The target is the XisI protein from Herpetosiphon.

Target sequence: MAMPCPDTLGACTMQTVFDREQQQYMVVVAGWHGQHRIHQCLVHIAYHDERVWIHCDHTIHGIPERLIAAGIPASRILQVFPLASLRIP

Starting nanobody binder, numbered sequentially rather than by an antibody scheme: EVQLVESGGGLVQPGGSLRLSCAASGRLSSLLVMGWFRQAPGQEREFVALIIWGALITDYSDSAKGRFTISRDNAKNTVYLQMNSLKPEDTGVYFCAAIDLLGSSDIYWGQGTQVTVSS

Structure prediction before any mutation:
């Protein structure tokens, strides 16, 4: 669970859009806050050229940061996620 | 809550093979990264292999590359580590980990399975 849905009215959902043929993987928060449309990308990654391209990462801790915390060496992370987005605290 | 259970460890002679399994149970909505780590007595836990989104991308530590293969069976929620050409320095407790990239969840760890390589 990357980011909680800000649903004070029960009108938002987190949706996954996985397209394995195009190697596109998205997580979107979509719904309504009152009369306002909510549509927000939480995660968008693409897989090509044997690497993982992070186009959007609004997870609380950041994808690369959590991998480092698990014990994966930064050098391996940079090889797999070459332009990793780092969250600014 | 997610639970990870490793199995398949054991005692094997140098040059032998083992296949480790990591069965995931509990509430799994989406898993982006799963991995194997190992810890020898008196040493820190070290990275062995990772797999992203089924079998789309894998990576290995230098010591594992060419000898170990990580794979996933999505139908069984299970990750495998095929270990070939085992060496005494591969001895240790092997842990499975899961990192759900969709949330702020902690890293989930298994209890570990012992692998011992000796003649």
């Amino acid at each position: 669970m990357a980011m909680p849905c800000p649903d004070t009215l029960g009108a938002c959902t987190m949706q996954t859009v996985f397209d394995r043929e195009q190697q596109q993987y998205m997580v979107v928060v979509a719904g309504w806050h009152g009369q306002h449309r909510i549509h927000q990308c939480l995660v968008h990654i693409a897989y090509h050229d044997e690497r993982v391209w992070i186009h959007c990462d609004h997870t609380i801790h950041g994808i690369p940061e959590r991998l480092i915390a698990a014990g994966i060496p930064a050098s391996r992370i940079l090889q797999v996620f070459p332009l990793a987005s780092l969250r600014i605290p | 809550e997610v639970q990870l259970v490793e199995s398949g460890g054991g005692l094997v002679q140098p040059g032998g093979s083992l296949r480790l399994s990591c069965a995931a149970s509990g509430r799994l909505s989406s898993l982006l990264v799963m991995g194997w780590f190992r810890q020898a007595p008196g040493q820190e836990r070290e990275f062995v292999a990772l797999i992203i989104w089924g079998a789309l991308i894998t990576d290995y530590s230098d010591s594992a590359k060419g000898r170990f293969t990580i794979s996933r069976d999505n139908a069984k929620n299970t990750v495998y580590l095929q270990m070939n050409s085992l060496k005494p320095e591969d001895t240790g407790v092997y842990f499975c980990a899961a990192i759900d990239l969709l949330g702020s969840s902690d890293i989930y760890w298994g209890q570990g399975t012992q692998v011992t390589v000796s003649s």

Every structure and outcome here is a computational prediction, not a measurement.

Problem: The binder's Ile107, in CDR3, rests against the target's Ala69 and Ala70. Is the I107V variant a stronger binder?

Solution: Yes, it is predicted to be stronger, and it becomes the running best. Valine, one carbon shorter, keeps only the Ala70 contact. A compact side chain probably sits more comfortably against this helix.

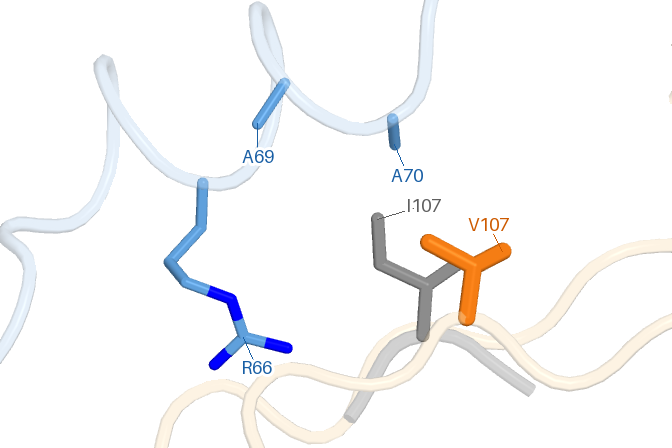
I107V near the target's Arg66, Ala69 and Ala70, with the old side chain gray, the new one orange and target residues blue. Only one of the repeated predictions is pictured each time, with dashes for its possible hydrogen bonds; the description keeps to bonds found in a majority of the models.

Problem: In CDR1, the binder's Leu31 leans on the target's Val43. What does L31V do to binding?

Solution: Predicted binding becomes weaker, so Leu31 stays. Valine finds no lasting partner, and the binder shifts, trading contacts elsewhere and losing a backbone hydrogen bond to the target's Arg66. Valine is likely too short to reach this hydrophobic strand.

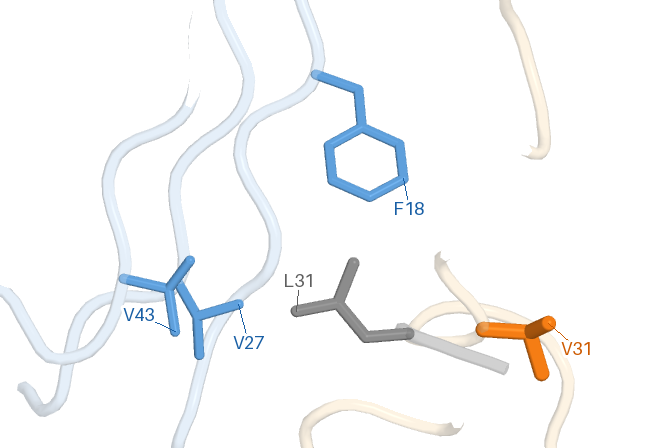
L31V near the target's Phe18, Val27 and Val43.

Problem: Next door, the binder's Ser30 grazes the target's Thr16 and Phe18. Up, down or flat: binding after S30F?

Solution: Down, in the prediction. Phenylalanine meets the target's Arg20 and Tyr25, and its backbone hydrogen-bonds to Tyr47. But the binder moves, and its Ile99 leaves the target's Ala70. Accommodating a bigger residue may cost more than it earns.

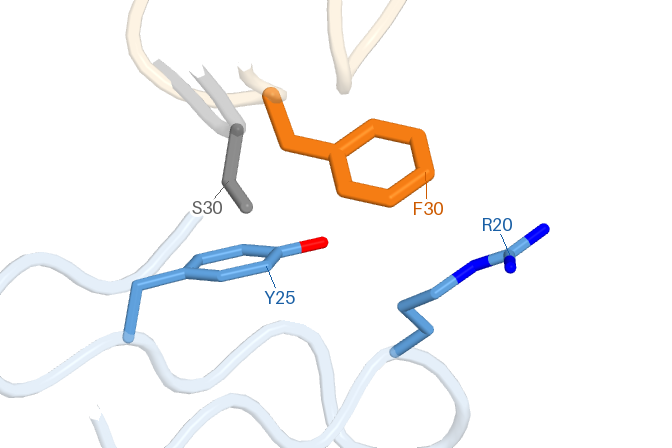
S30F near the target's Arg20 and Tyr25, with the old binder overlaid on the new pose.

Problem: Ser30, with its light touch on the target's Thr16 and Phe18, can also take a polar replacement. Does S30N weaken binding?

Solution: Yes, it is expected to. Asparagine skims the same two residues, and the binder's Gly54 gains a backbone hydrogen bond to the target's Tyr25. These contacts don't explain the decline. Serine stays.

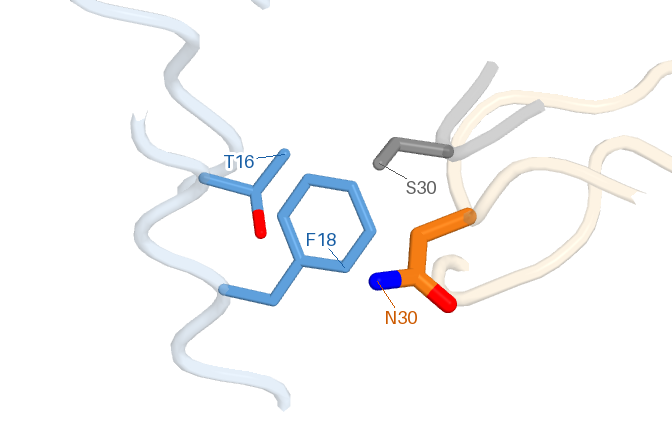
S30N near the target's Thr16 and Phe18.

Problem: The binder's Leu56, in CDR2, lies against the target's Arg20. Is the L56G variant a stronger binder?

Solution: Yes, it is modelled as stronger, and the running best now carries I107V and L56G. Glycine makes no steady contact, but the binder resettles. Its Ser30 meets the target's Tyr25 and forms a backbone hydrogen bond with Tyr47, while Leu31 reaches the target's Phe18. The binder's Val33 and Ala55 lose their packing against Leu67 and Tyr25, respectively. Less bulk or more flexibility in CDR2 may let CDR1 seat better.

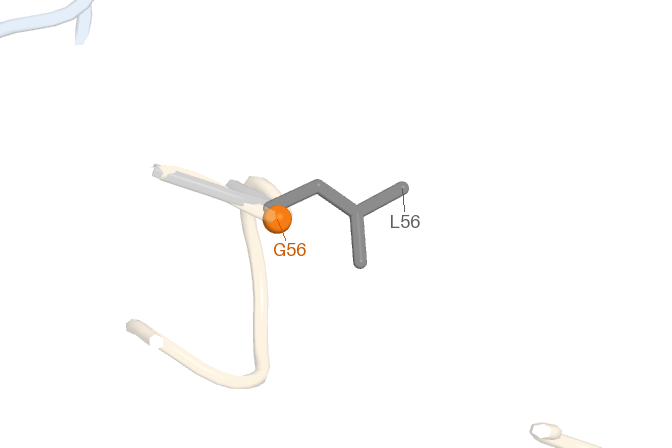
L56G, with the old binder overlaid on the new pose and no target residue close enough to draw.

Problem: In CDR3, the binder's Leu102 nestles against the target's Val27 and Val43. What consequence does L102F have for binding?

Solution: Predicted binding becomes much weaker, and no reliable binding pose emerges. Phenylalanine is hydrophobic too, but its flat ring probably matches the two valines less well than leucine's branched tip.

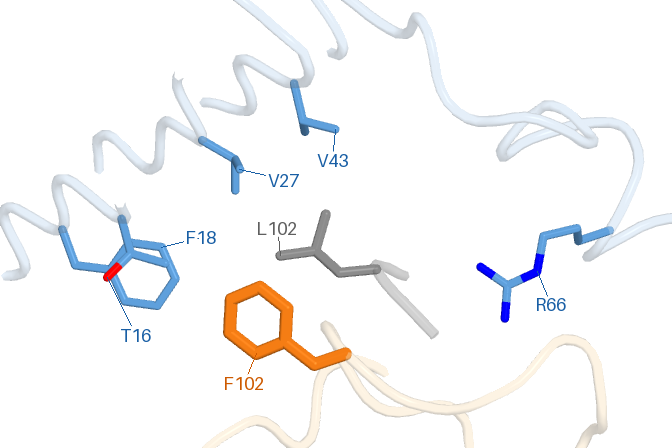
L102F overlaid on the earlier pose, near the target's Thr16, Phe18, Val27, Val43 and Arg66.

Problem: The binder's Asp106, also in CDR3, only brushes the target's Arg66. Up, down or flat: binding after D106L?

Solution: Sharply down in the prediction, with no convincing placement for the binder. Aspartate may matter despite its slight contact, by offsetting the arginine's positive charge or shaping the loop.

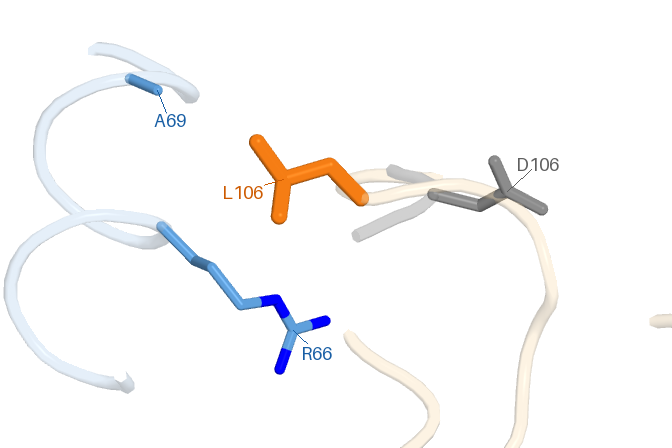
D106L overlaid on the earlier pose, near the target's Arg66 and Ala69.

Problem: The binder's Asp59, in CDR2, forms a salt bridge with the target's Arg76 and touches Val80. Does D59R weaken binding?

Solution: Yes, the predicted loss is large, and the complex has no dependable structure. Reversing the charge likely turns attraction into repulsion, especially with the binder's Lys65 already near Arg76.

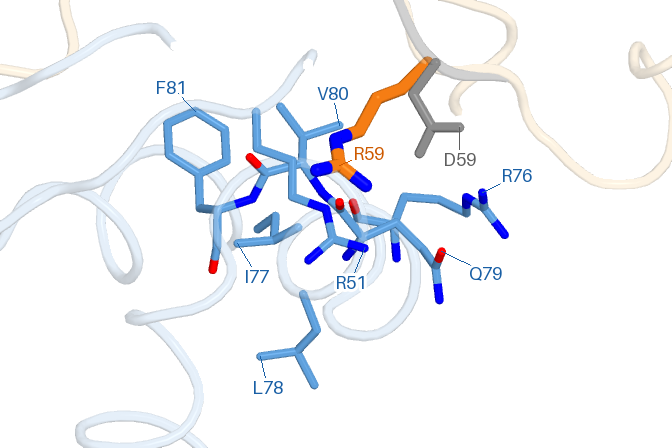
D59R overlaid on the earlier pose, near the target's Arg51 and the stretch from Arg76 to Phe81.

Problem: The binder's Val107 sits on the target's Ala70. Is the V107M variant a stronger binder?

Solution: No, it is predicted to be far weaker. Methionine hardly reaches Ala70, and the binder's Ile99 loses that residue too, packing against Arg66 instead. A long, flexible chain seems ill suited to a spot where short valine works.

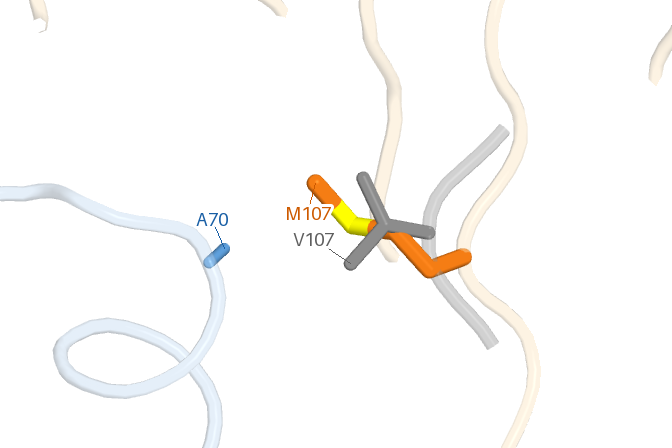
V107M near the target's Ala70.

Problem: The binder's Leu50, in CDR2, contacts the target's Ile72. How does L50V affect binding?

Solution: Computed binding becomes much weaker, with no credible pose. The binder's Phe37 and Phe47 also gather around Ile72, so shortening leucine may leave a gap in a shared hydrophobic cluster.

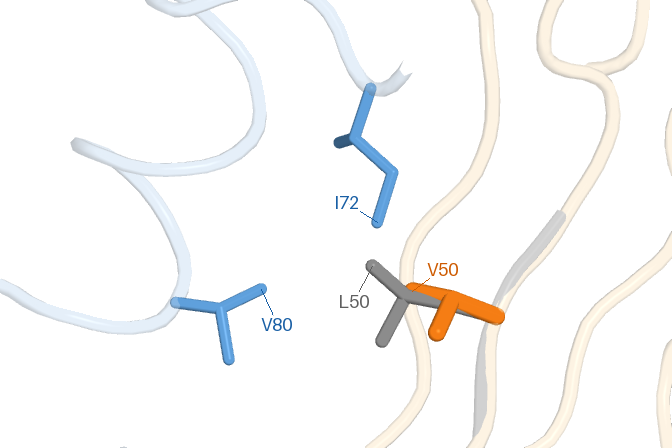
L50V overlaid on the earlier pose, near the target's Ile72 and Val80.

Problem: The binder's Leu102 still covers the target's Val27 and Val43. Up, down or flat: binding after L102N?

Solution: Far down, as modelled, and the binder finds no settled position. Asparagine is close to leucine in size, but the valines' side chains offer its amide no hydrogen bonds. Together with L102F, this suggests that both shape and hydrophobicity matter.

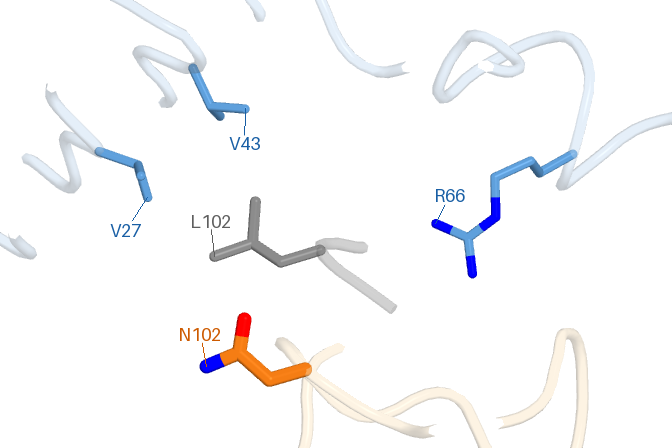
L102N overlaid on the earlier pose, near the target's Val27, Val43 and Arg66.

Problem: In CDR2, the binder's Ile52 presses against the target's Tyr47 and Val52. Does I52R weaken binding?

Solution: Yes, severely in the prediction, which yields no trustworthy pose. A long, charged side chain is probably costly to bury against this largely nonpolar patch.

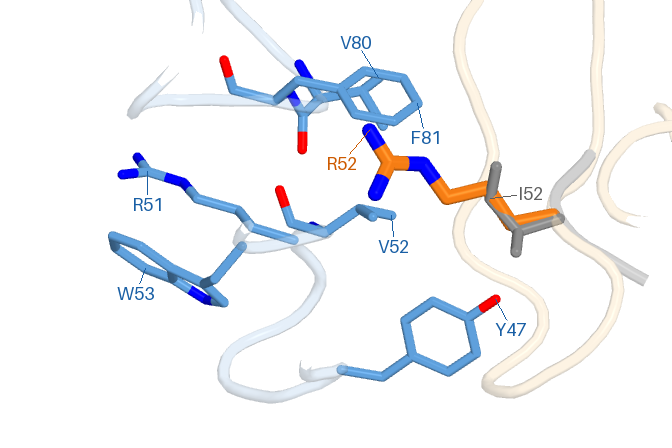
I52R overlaid on the earlier pose, near the target's Tyr47, Arg51, Val52, Trp53, Val80 and Phe81.

Problem: The binder's Val33, in CDR1, now makes only glancing contact with the target's Leu67 and Phe81. Is the V33I variant a stronger binder?

Solution: No, it is expected to be much weaker. Isoleucine does pack against Leu67, so the contacts leave the loss unexplained. The extra carbon might crowd neighboring side chains.

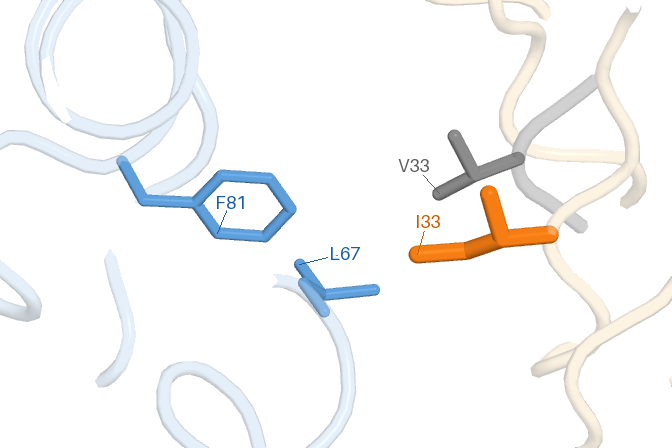
V33I near the target's Leu67 and Phe81.

Problem: Back at the binder's Leu102, which lies on the target's Val27 and Val43, what does L102Y do to binding?

Solution: Predicted binding becomes far weaker, again without a reliable pose. Tyrosine combines a ring with a polar group, and the failures of all three replacements point to a patch that prefers an aliphatic partner.

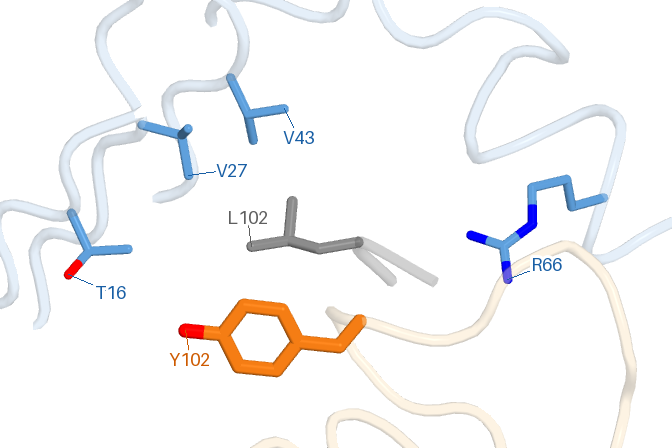
L102Y overlaid on the earlier pose, near the target's Thr16, Val27, Val43 and Arg66.

Problem: The binder's Ala55, in CDR2, touches the target's Tyr47. Up, down or flat: binding after A55N?

Solution: Roughly flat in the prediction, so the running best keeps alanine. Asparagine retains Tyr47. The binder's Ser30 gives up its links to the target's Tyr25 and Tyr47, and Leu31 leaves Phe18, but new contacts form with the target's Phe18, Ile45 and Phe81. The gains and losses may simply cancel.

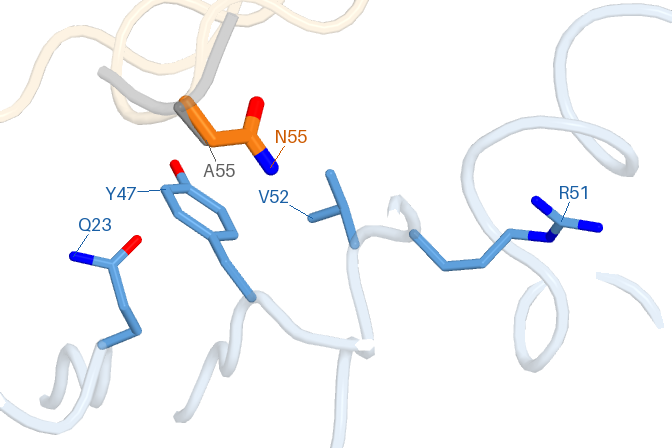
A55N near the target's Gln23, Tyr47, Arg51 and Val52.

Problem: Valine remains at binder position 107, against the target's Ala70. Does V107L weaken binding?

Solution: Yes, the modelled drop is steep. Leucine keeps Ala70, but CDR1 rearranges: the binder's Ser30 and Leu31 lose contacts with the target's aromatic residues, while Leu32 gains Tyr47 and Ile63. Valine and isoleucine branch right next to the backbone, unlike leucine and methionine, so this position may favor early branching as well as small size.

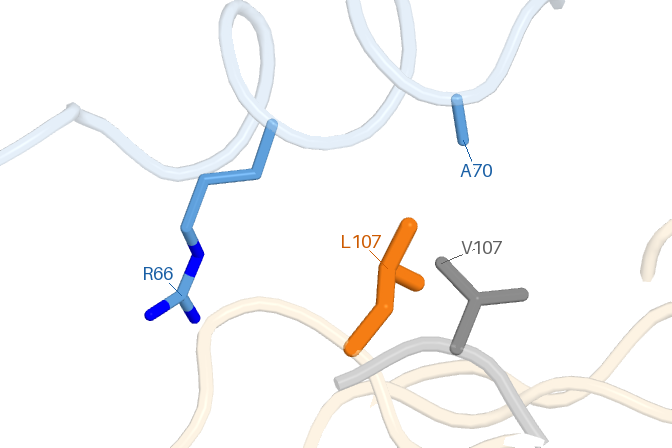
V107L near the target's Arg66 and Ala70.

Problem: The binder's Ala55 still rests on the target's Tyr47. Is the A55Y variant a stronger binder?

Solution: No, it is predicted to be much weaker. Tyrosine keeps Tyr47 and adds the target's Gln23. However, the binder's Ser30 loses its hydrogen bond to Tyr47, and Leu31 comes off the target's Phe18 and Tyr25. Since asparagine is tolerated, the ring's bulk may be what dislodges CDR1.

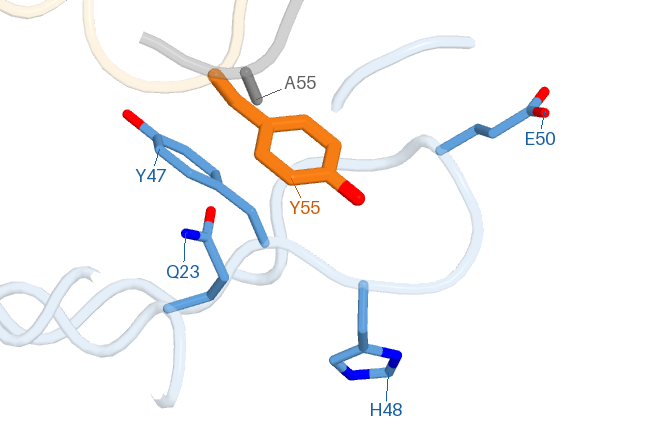
A55Y near the target's Gln23, Tyr47, His48 and Glu50.

The best design overall carries two mutations, I107V and L56G. It is predicted to bind far better than the start, though confidence in its modelled interface is only moderate.

Final sequence: EVQLVESGGGLVQPGGSLRLSCAASGRLSSLLVMGWFRQAPGQEREFVALIIWGAGITDYSDSAKGRFTISRDNAKNTVYLQMNSLKPEDTGVYFCAAIDLLGSSDVYWGQGTQVTVSS

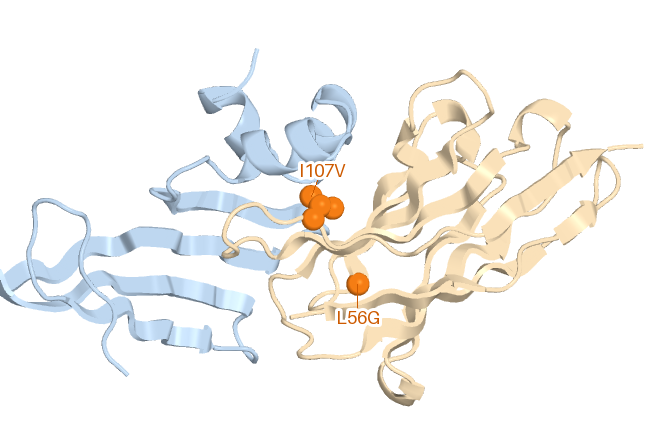
The final complex, with the target pale blue, the binder pale orange and the changed side chains as orange spheres.

Against this target, the predictions favor closely fitted hydrophobic side chains: binder Leu102 on the target's Val27 and Val43, Leu31 on Phe18, Tyr25 and Ile45, Ile52 on Tyr47 and Val52, and Leu50 on Ile72. The binder's Phe37, Phe47, Ile57, Ile99 and Leu101 add packing, although no trial tests them.

They also favor acidic residues near the target's arginines. The binder's Asp59 and untested Asp62 form salt bridges with Arg76, while Asp106 sits near Arg66, which also hydrogen-bonds to the CDR3 backbone.

Elsewhere, small residues fare best in the predictions: serine at binder position 30, valine at 33 and 107, glycine at 56, and alanine or asparagine at 55. The changes to avoid are rings at 30, 55 or 102, longer chains at 33 or 107, shorter ones at 31 or 50, asparagine at 30 or 102, arginine at 52 or 59, and leucine in place of Asp106.